# Fitting an antibody to an AraC/XylS-type helix-turn-helix domain

An arginine projects from a helix of the target and meets both chains of the starting antibody, at a site rich in lysines with a small hydrophobic patch. The target is an HTH araC/xylS-type domain-containing protein from Lachnoclostridium sp. An169.

Target sequence: MLDIMNYIFENYQNITLRRIARHFGYSEPYLCSFFQEETHSTFSKIIRDFRIKQAEKLLQTTDLKLNEICDSIDYSDVTHFIRDFKKQYGSTPIKYRKQFS

Starting antibody Fv: VH: EVQLQESGPSLVKPSQTLSLTCSVTGDSITEDIDSWIRKFPGNKLEYMGYILYDGSTDYHPSLKSRISITRDTSKNQYYLQLNSVTTEDTATYYCASDDDFVWGAGTTVTVSS VL: DIVLTQSPATLSVTPGDSVSLSCRASQSVDDDLHWYQQKSHESPRLLIKYASTLESGIPSRFSGSGSGTDFTLSINSVETEDFGMYFCQQSLESILTFGGGTKLEIK

Here is the predicted structure of the unmutated complex.
Amino acid sequence: MLDIMNYIFENYQNITLRRIARHFGYSEPYLCSFFQEETHSTFSKIIRDFRIKQAEKLLQTTDLKLNEICDSIDYSDVTHFIRDFKKQYGSTPIKYRKQFS
Amino acid sequence: EVQLQESGPSLVKPSQTLSLTCSVTGDSITEDIDSWIRKFPGNKLEYMGYILYDGSTDYHPSLKSRISITRDTSKNQYYLQLNSVTTEDTATYYCASDDDFVWGAGTTVTVSS
Amino acid sequence: DIVLTQSPATLSVTPGDSVSLSCRASQSVDDDLHWYQQKSHESPRLLIKYASTLESGIPSRFSGSGSGTDFTLSINSVETEDFGMYFCQQSLESILTFGGGTKLEIK
Repeated sequence: MLDIMNYIFENYQNITLRRIARHFGYSEPYLCSFFQEETHSTFSKIIRDFRIKQAEKLLQTTDLKLNEICDSIDYSDVTHFIRDFKKQYGSTPIKYRKQFS
Repeated sequence: EVQLQESGPSLVKPSQTLSLTCSVTGDSITEDIDSWIRKFPGNKLEYMGYILYDGSTDYHPSLKSRISITRDTSKNQYYLQLNSVTTEDTATYYCASDDDFVWGAGTTVTVSS
Repeated sequence: DIVLTQSPATLSVTPGDSVSLSCRASQSVDDDLHWYQQKSHESPRLLIKYASTLESGIPSRFSGSGSGTDFTLSINSVETEDFGMYFCQQSLESILTFGGGTKLEIK
């Protein structure tokens, strides 16, 4: 578990279930079951949570625009990013950034 | 807290342009996803489109040829323009804040000669 | 686009009954599924966000469950004020979609 999560953290910008499976020598079906059993979560949700956490850091530490943050964390849709960010942090990215300025 | 209020005509003739205003208080439209939604007779809901913090828009595919959503950030208002209406555009129109899950009171627009 | 199918279309009950309303998505929406109530001549009111989170100010007799494609709104001991329309809505895609609704009516 820890080794897989560290691998995700280091490669979150361009990571797929297939890439993890190949790196650790697992099948993709086994890896899906593993995430469900160990984290009660899917690979997609785990990656999304990492990406949103990285966006929070960029909002605090840079002046990047939201579309630039999306590009940096491999989010293809700004509206989905805004909704996911608000789900996790309770405010939109723009409001969140203002709270720290 | 966020409040939204629709305003505009209640009756529009076929082939004309429907124009509605959403007035927003309690939050800035430059920080949210702001949308228009309509409810047809028979209780079907349709998400028409949105305008983002930076003024960019996207629309329901069936409406792209005749819809426009714009804004005036100094008034904290955003607008719906629907061209070439028919009787099938008769509906209750709502403005909404997607992120806050808040809807306006709605305004009923009838398209009739 | 993601199609949401609600069932039943109409549910007739007596106050005090407990009921469950179903929403099924044509593809997984994870937990990006929300429930609204709409009474006659009113705007939709958020009940449940993100499949299972009760909105502030909503009575605890309302609850939501499910993830992925199958979702349930439950009302424990229906009260007379609960009659009306119930809609599910997904927020995974940029153009949001709604279910066709379930009408909760007095038997």

Antibody residues are marked HC (heavy chain) or LC (light chain), and unmarked residues belong to the target. Numbering runs sequentially along each chain. All structures are computed, and each outcome comes from comparing predicted interface scores rather than from measurement. Each candidate is built on the baseline, the best design so far.

## HC E31Q

HC E31, in CDR-H1, makes a backbone hydrogen bond with T92, lies against I94 and K95, and forms a salt bridge with K98. What happens when glutamine removes its charge?

Prediction: The score is about level, so the baseline stays. HC Q31 loses K98 but keeps the other contacts, suggesting that this salt bridge contributes little.

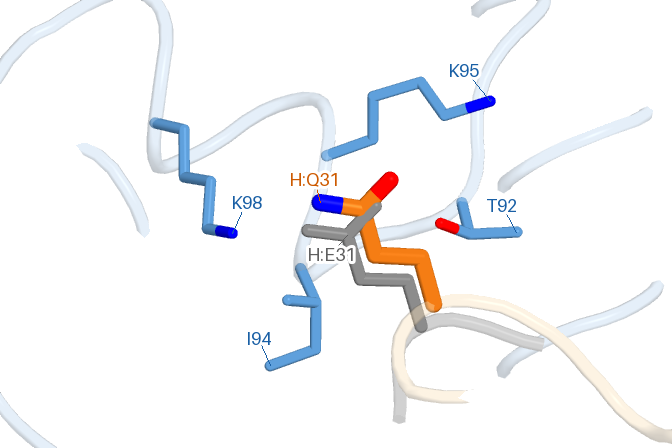
HC E31Q near T92, I94, K95 and K98, with the old side chain gray, the new one orange and target residues blue. Throughout, dashed lines are the polar contacts of just the one model drawn; the text follows the consensus of the predictions, so the two can differ.

## LC E93Y

LC E93, in CDR-L3, makes a backbone hydrogen bond with R83. How does tyrosine fare here?

Prediction: The candidate roughly ties with the baseline. Tyrosine only grazes D77, while LC S91 picks up a backbone bond with R83, perhaps offsetting the loss.

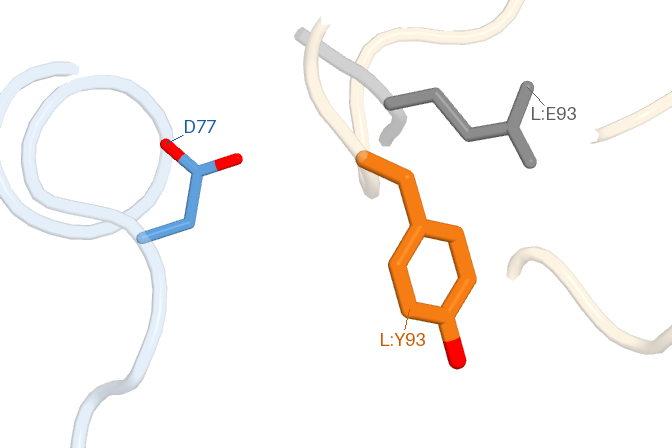
LC E93Y beside D77.

## LC S94K

Neighboring LC S94 also has a backbone hydrogen bond with R83. What does a long, positive lysine do?

Prediction: This candidate is superior by the score and becomes the baseline. LC K94 keeps the bond, reaches T79 and H80, and forms a salt bridge with D77. Its length and charge probably suit this acidic spot on a largely basic surface.

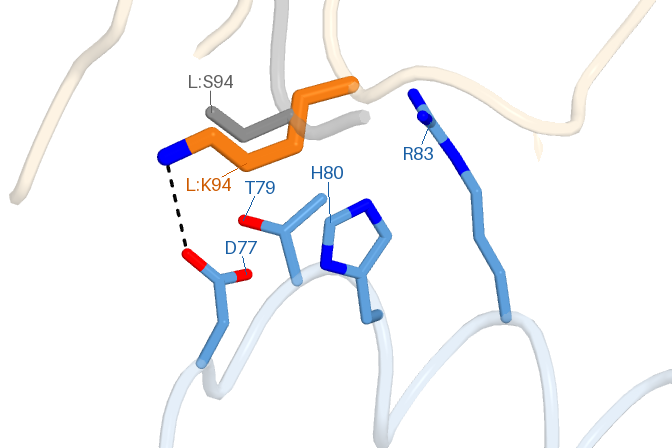
LC S94K with D77, T79, H80 and R83.

## HC D98E

In CDR-H3, HC D98 pairs with the charge of R83 and makes a backbone hydrogen bond with K86. Does a longer acid matter?

Prediction: The score hardly moves, and the mutation is set aside. Glutamate makes the same interactions, so either length appears to fit.

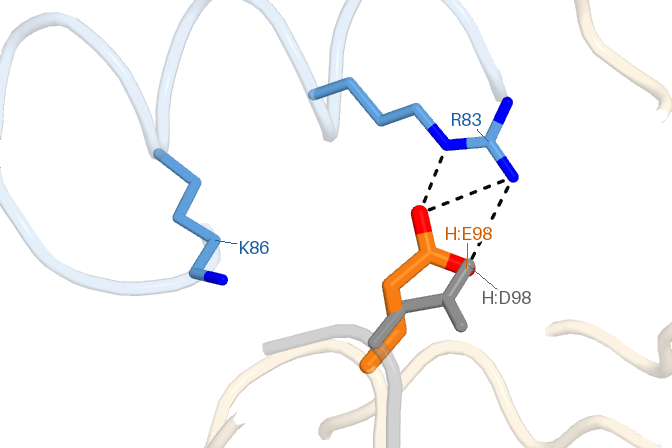
HC D98E with R83 and K86.

## HC T30V/HC Y53V/LC K94S

HC T30 skims I94, HC Y53 in CDR-H2 covers L66, I82 and I94, and LC K94 pairs with D77. What follows from two valines and a return to serine?

Prediction: The result is far inferior by the score. HC V30 still skims I94, HC V53 retains only L66, and serine offers D77 a hydrogen bond in place of the salt bridge. Lost hydrophobic cover and lost charge pairing may both contribute.

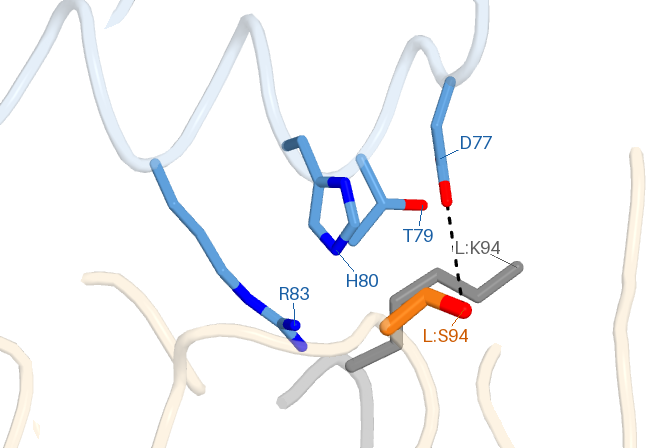
LC K94S with D77, T79, H80 and R83.

## HC E31Q/HC D32E/LC Y50L

HC E31 pairs with K98, HC D32 brushes T92 and K95, and LC Y50 in CDR-L2 rests on K87. How do glutamine, glutamate and leucine compare?

Prediction: By the score, they are inferior. The K98 salt bridge goes, while the other two positions keep their partners. Since HC E31Q was neutral on the earlier baseline, suspicion falls on the other mutations or the combination.

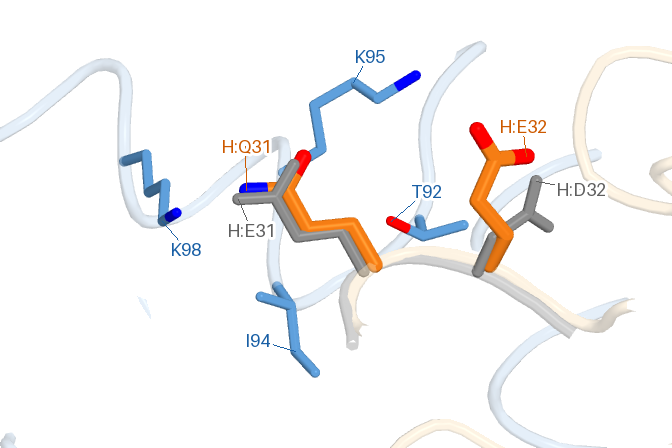
HC E31Q/HC D32E near T92, I94, K95 and K98.

## LC L92N

LC L92, in CDR-L3, has only glancing contact with H80. What if it becomes a polar asparagine?

Prediction: The two designs score comparably. Asparagine is just as peripheral, which may explain the tolerance.

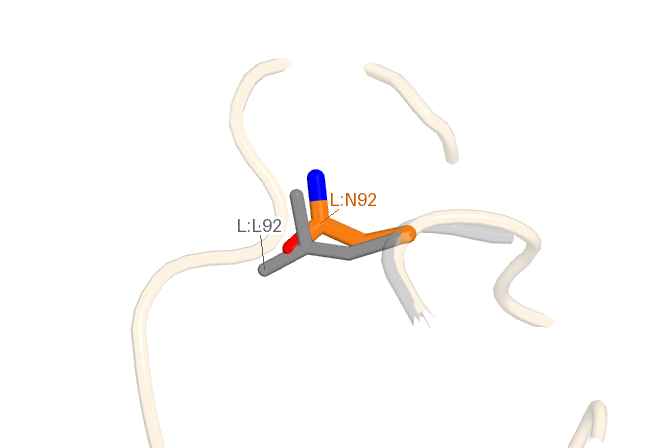
LC L92N, with no target residue near enough to draw.

## HC D98N

HC D98 engages R83 and K86. What does asparagine, similar in shape but uncharged, change?

Prediction: It proves inferior by the score. HC N98 hydrogen-bonds to K86 but has no salt bridge with R83. As glutamate is tolerated, negative charge seems to be what counts here.

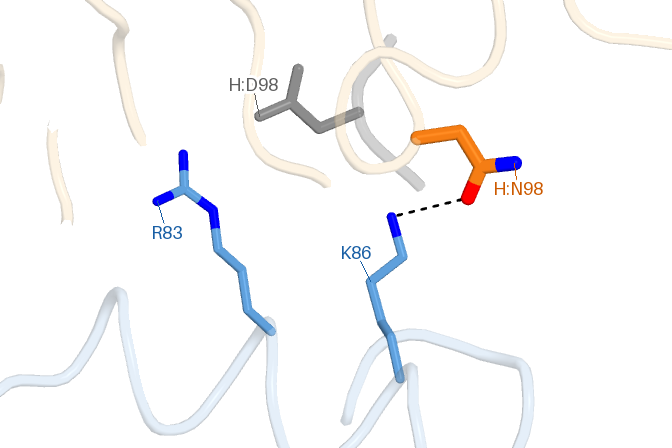
HC D98N with R83 and K86.

## HC E31V/HC Y53K/HC D99E

HC E31 lies along I94, K95 and K98, HC Y53 covers the hydrophobic patch, and HC D99 in CDR-H3 contacts K86, T92 and K95. Where do valine, lysine and glutamate lead?

Prediction: The score ranks this candidate inferior. The antibody shifts, HC V31 loses steady contact, HC K53 merely grazes I94, and HC E99 keeps K86 and T92. Lysine plausibly suits the nonpolar patch poorly, though its effect is not isolated.

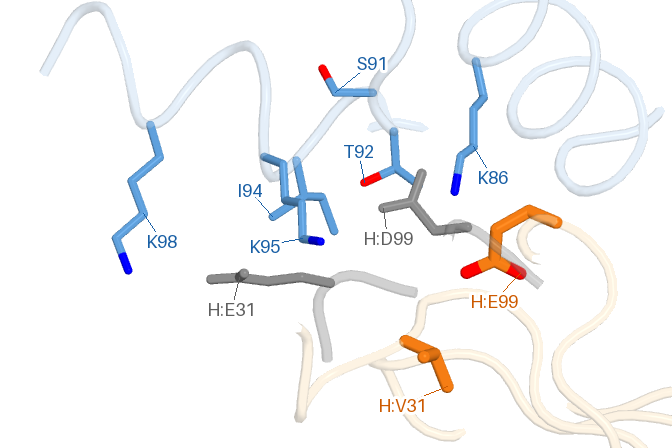
HC E31V/HC D99E near K86, T92, I94, K95 and K98.

## HC Y50D/HC D98P/LC L96I

HC Y50 in CDR-H2 hydrogen-bonds to T79, while HC D98 and LC L96 of CDR-L3 both meet R83. What comes of aspartate, proline and isoleucine?

Prediction: The combination is inferior by the score. Neither new HC residue holds a contact, and LC I96 scarcely reaches R83. Stripping partners from the arginine is a likely cause, along with losing the T79 bond.

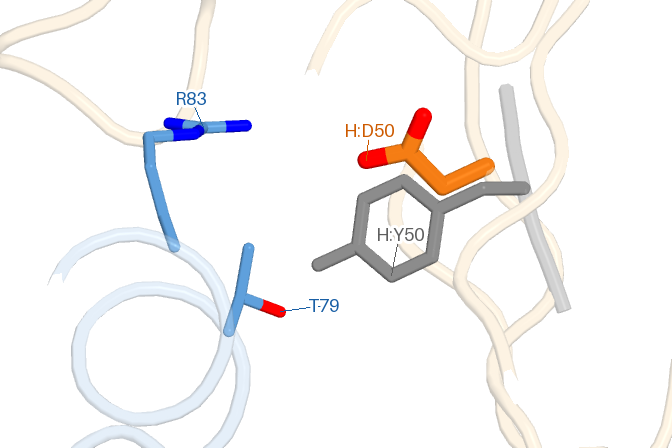
HC Y50D with T79 and R83.

## HC D99E

HC D99 makes backbone-mediated hydrogen bonds with K86 and T92 and a salt bridge with K95. How does glutamate do alone?

Prediction: It scores on a par with the baseline. HC E99 gives up K95 and the T92 bond but reaches I82, possibly an even trade. The earlier setback involving it therefore probably depended on the accompanying mutations.

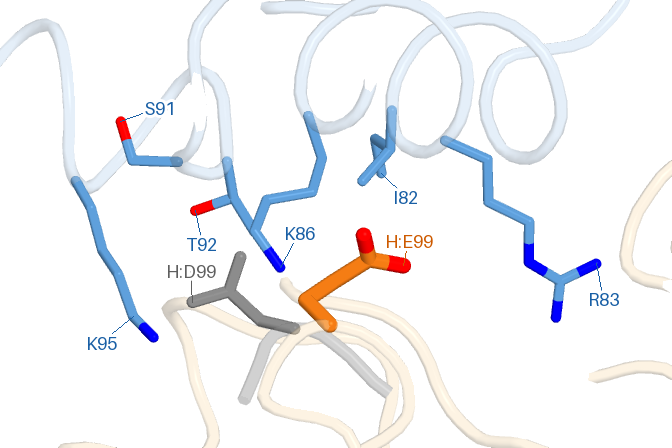
HC D99E near I82, K86, T92 and K95.

## HC F101Y

HC F101, in CDR-H3, leans on K86. Does adding a hydroxyl make a difference?

Prediction: The score is essentially unchanged. Tyrosine adds a hydrogen bond to K86, which may do little more than replace bonds to water.

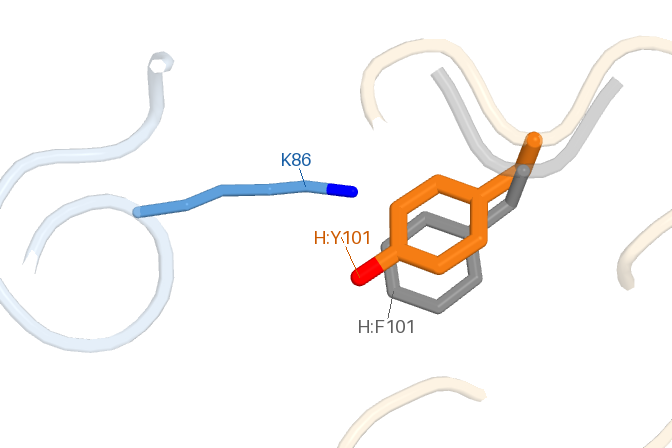
HC F101Y beside K86.

## HC D99H/LC Y50D/LC S91N

HC D99 spans K86, T92 and K95, LC Y50 rests on K87, and LC S91 in CDR-L3 brushes R83. What do histidine, aspartate and asparagine bring?

Prediction: By the score, this candidate is far inferior. HC H99 still touches K86 and T92 but loses the hydrogen bonds and salt bridge. LC D50 meets K87 without forming a salt bridge, and LC N91 settles against R83. The lost HC acid and LC ring are both plausible causes.

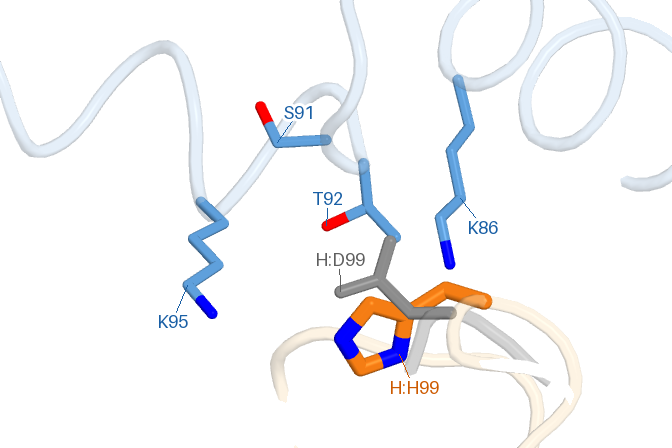
HC D99H with K86, S91, T92 and K95.

## HC E31Y/HC D98Q/LC E93H

HC E31 pairs with K98, while HC D98 and LC E93 engage R83. What happens when tyrosine, glutamine and histidine replace these acids?

Prediction: The design comes out inferior by the score. HC Y31 keeps its neighbors, but HC Q98 hardly reaches R83 and LC H93 has no lasting contact. This fits a preference for acid at HC position 98 without proving it.

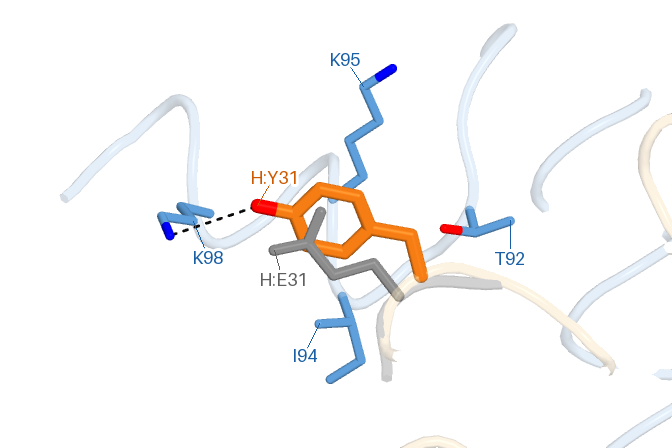
HC E31Y with T92, I94, K95 and K98.

## LC Y50W

LC Y50 lays its ring against K87. How does the larger tryptophan compare?

Prediction: Tryptophan is inferior by the score. It also lies against K87, so the contacts do not explain the difference.

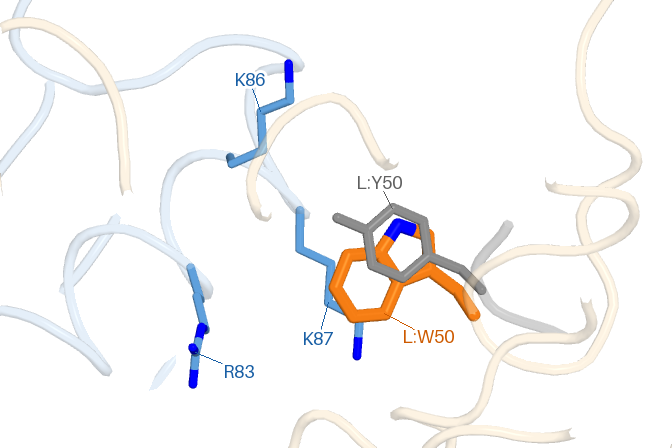
LC Y50W near R83, K86 and K87.

## HC Y53H/HC D98E/HC D100P

HC Y53 covers L66, I82 and I94, HC D98 pairs with R83, and HC D100 in CDR-H3 currently pairs with K95. What results from histidine, glutamate and proline?

Prediction: Superior by the score, this candidate becomes the baseline. HC H53 retains L66 and I94, HC E98 keeps its salt bridge, and HC P100 only skims K95. Proline might stiffen the loop usefully, but the contacts show no clear gain and no single mutation can take the credit.

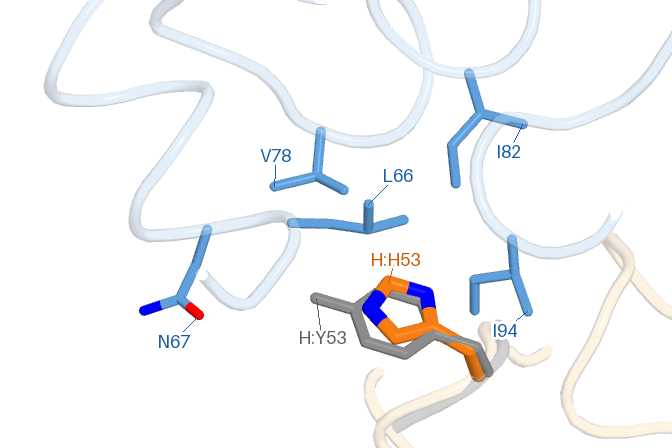
HC Y53H near L66, V78, I82 and I94.

## HC L52N/LC L92G/LC K94T

HC L52 in CDR-H2 sits against V78, LC L92 grazes H80, and LC K94 pairs with D77. How do asparagine, glycine and threonine fare?

Prediction: Together they are inferior by the score. HC N52 trades V78 for a hydrogen bond to T79, LC G92 loses contact, and LC T94 keeps T79, H80 and R83 but not D77. That missing salt bridge is again a reasonable suspect.

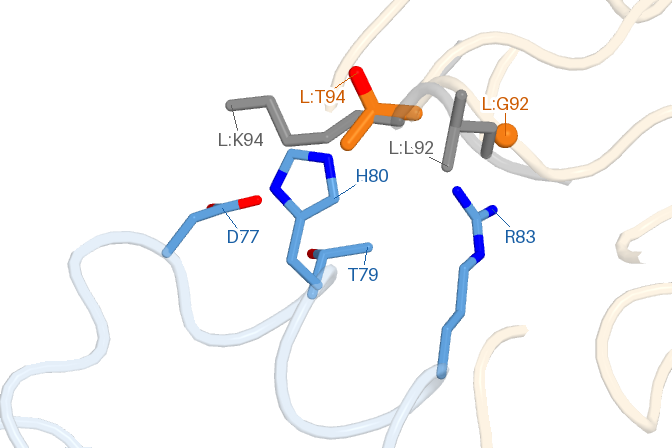
LC L92G/LC K94T with D77, T79, H80 and R83.

## HC E31K/LC D30H/LC S91Y

HC E31 pairs with K98, LC D30 in CDR-L1 just reaches K45, and LC S91 brushes R83. What do lysine, histidine and tyrosine change?

Prediction: The score stays about even, and the baseline stands. HC K31 keeps its packing and backbone bond without the salt bridge, LC H30 has no steady partner, and LC Y91 lies on R83 and hydrogen-bonds to K86. Gains and losses may cancel, or each may be small.

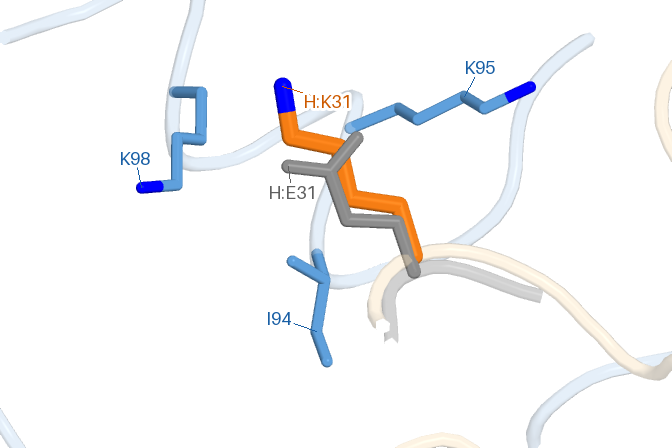
HC E31K with I94, K95 and K98.

## What this target wants

The best design carries LC S94K and HC Y53H/HC D98E/HC D100P. It is far superior to the start by the score, and its interface is predicted with moderate confidence.

Final sequence: VH: EVQLQESGPSLVKPSQTLSLTCSVTGDSITEDIDSWIRKFPGNKLEYMGYILHDGSTDYHPSLKSRISITRDTSKNQYYLQLNSVTTEDTATYYCASEDPFVWGAGTTVTVSS VL: DIVLTQSPATLSVTPGDSVSLSCRASQSVDDDLHWYQQKSHESPRLLIKYASTLESGIPSRFSGSGSGTDFTLSINSVETEDFGMYFCQQSLEKILTFGGGTKLEIK

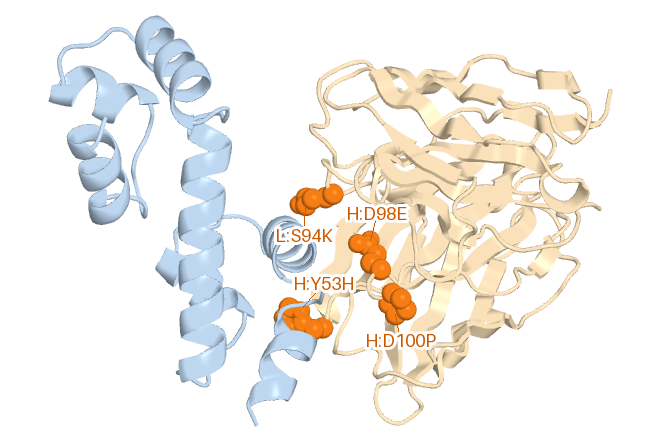
The final complex, with the target pale blue, the antibody pale orange and side chains that differ from the start as orange spheres.

The predictions most clearly favor a lysine at LC position 94 to reach D77, and an acid of either length at HC position 98 to pair with R83. HC I33, HC Y47 and LC L96 surround that arginine, and HC Y50 bonds to nearby T79. More tentatively, they favor a ring at HC position 53 over L66 and I94, an acid at HC position 99 beside K86 and T92, and tyrosine at LC position 50 against K87.

Charge at HC position 31 appears dispensable while its packing and backbone bond survive. The predictions argue against neutralizing HC position 98 or enlarging LC Y50 to tryptophan. On the weaker evidence of combined mutations, they also discourage shortening LC K94 or placing valine or lysine at HC position 53.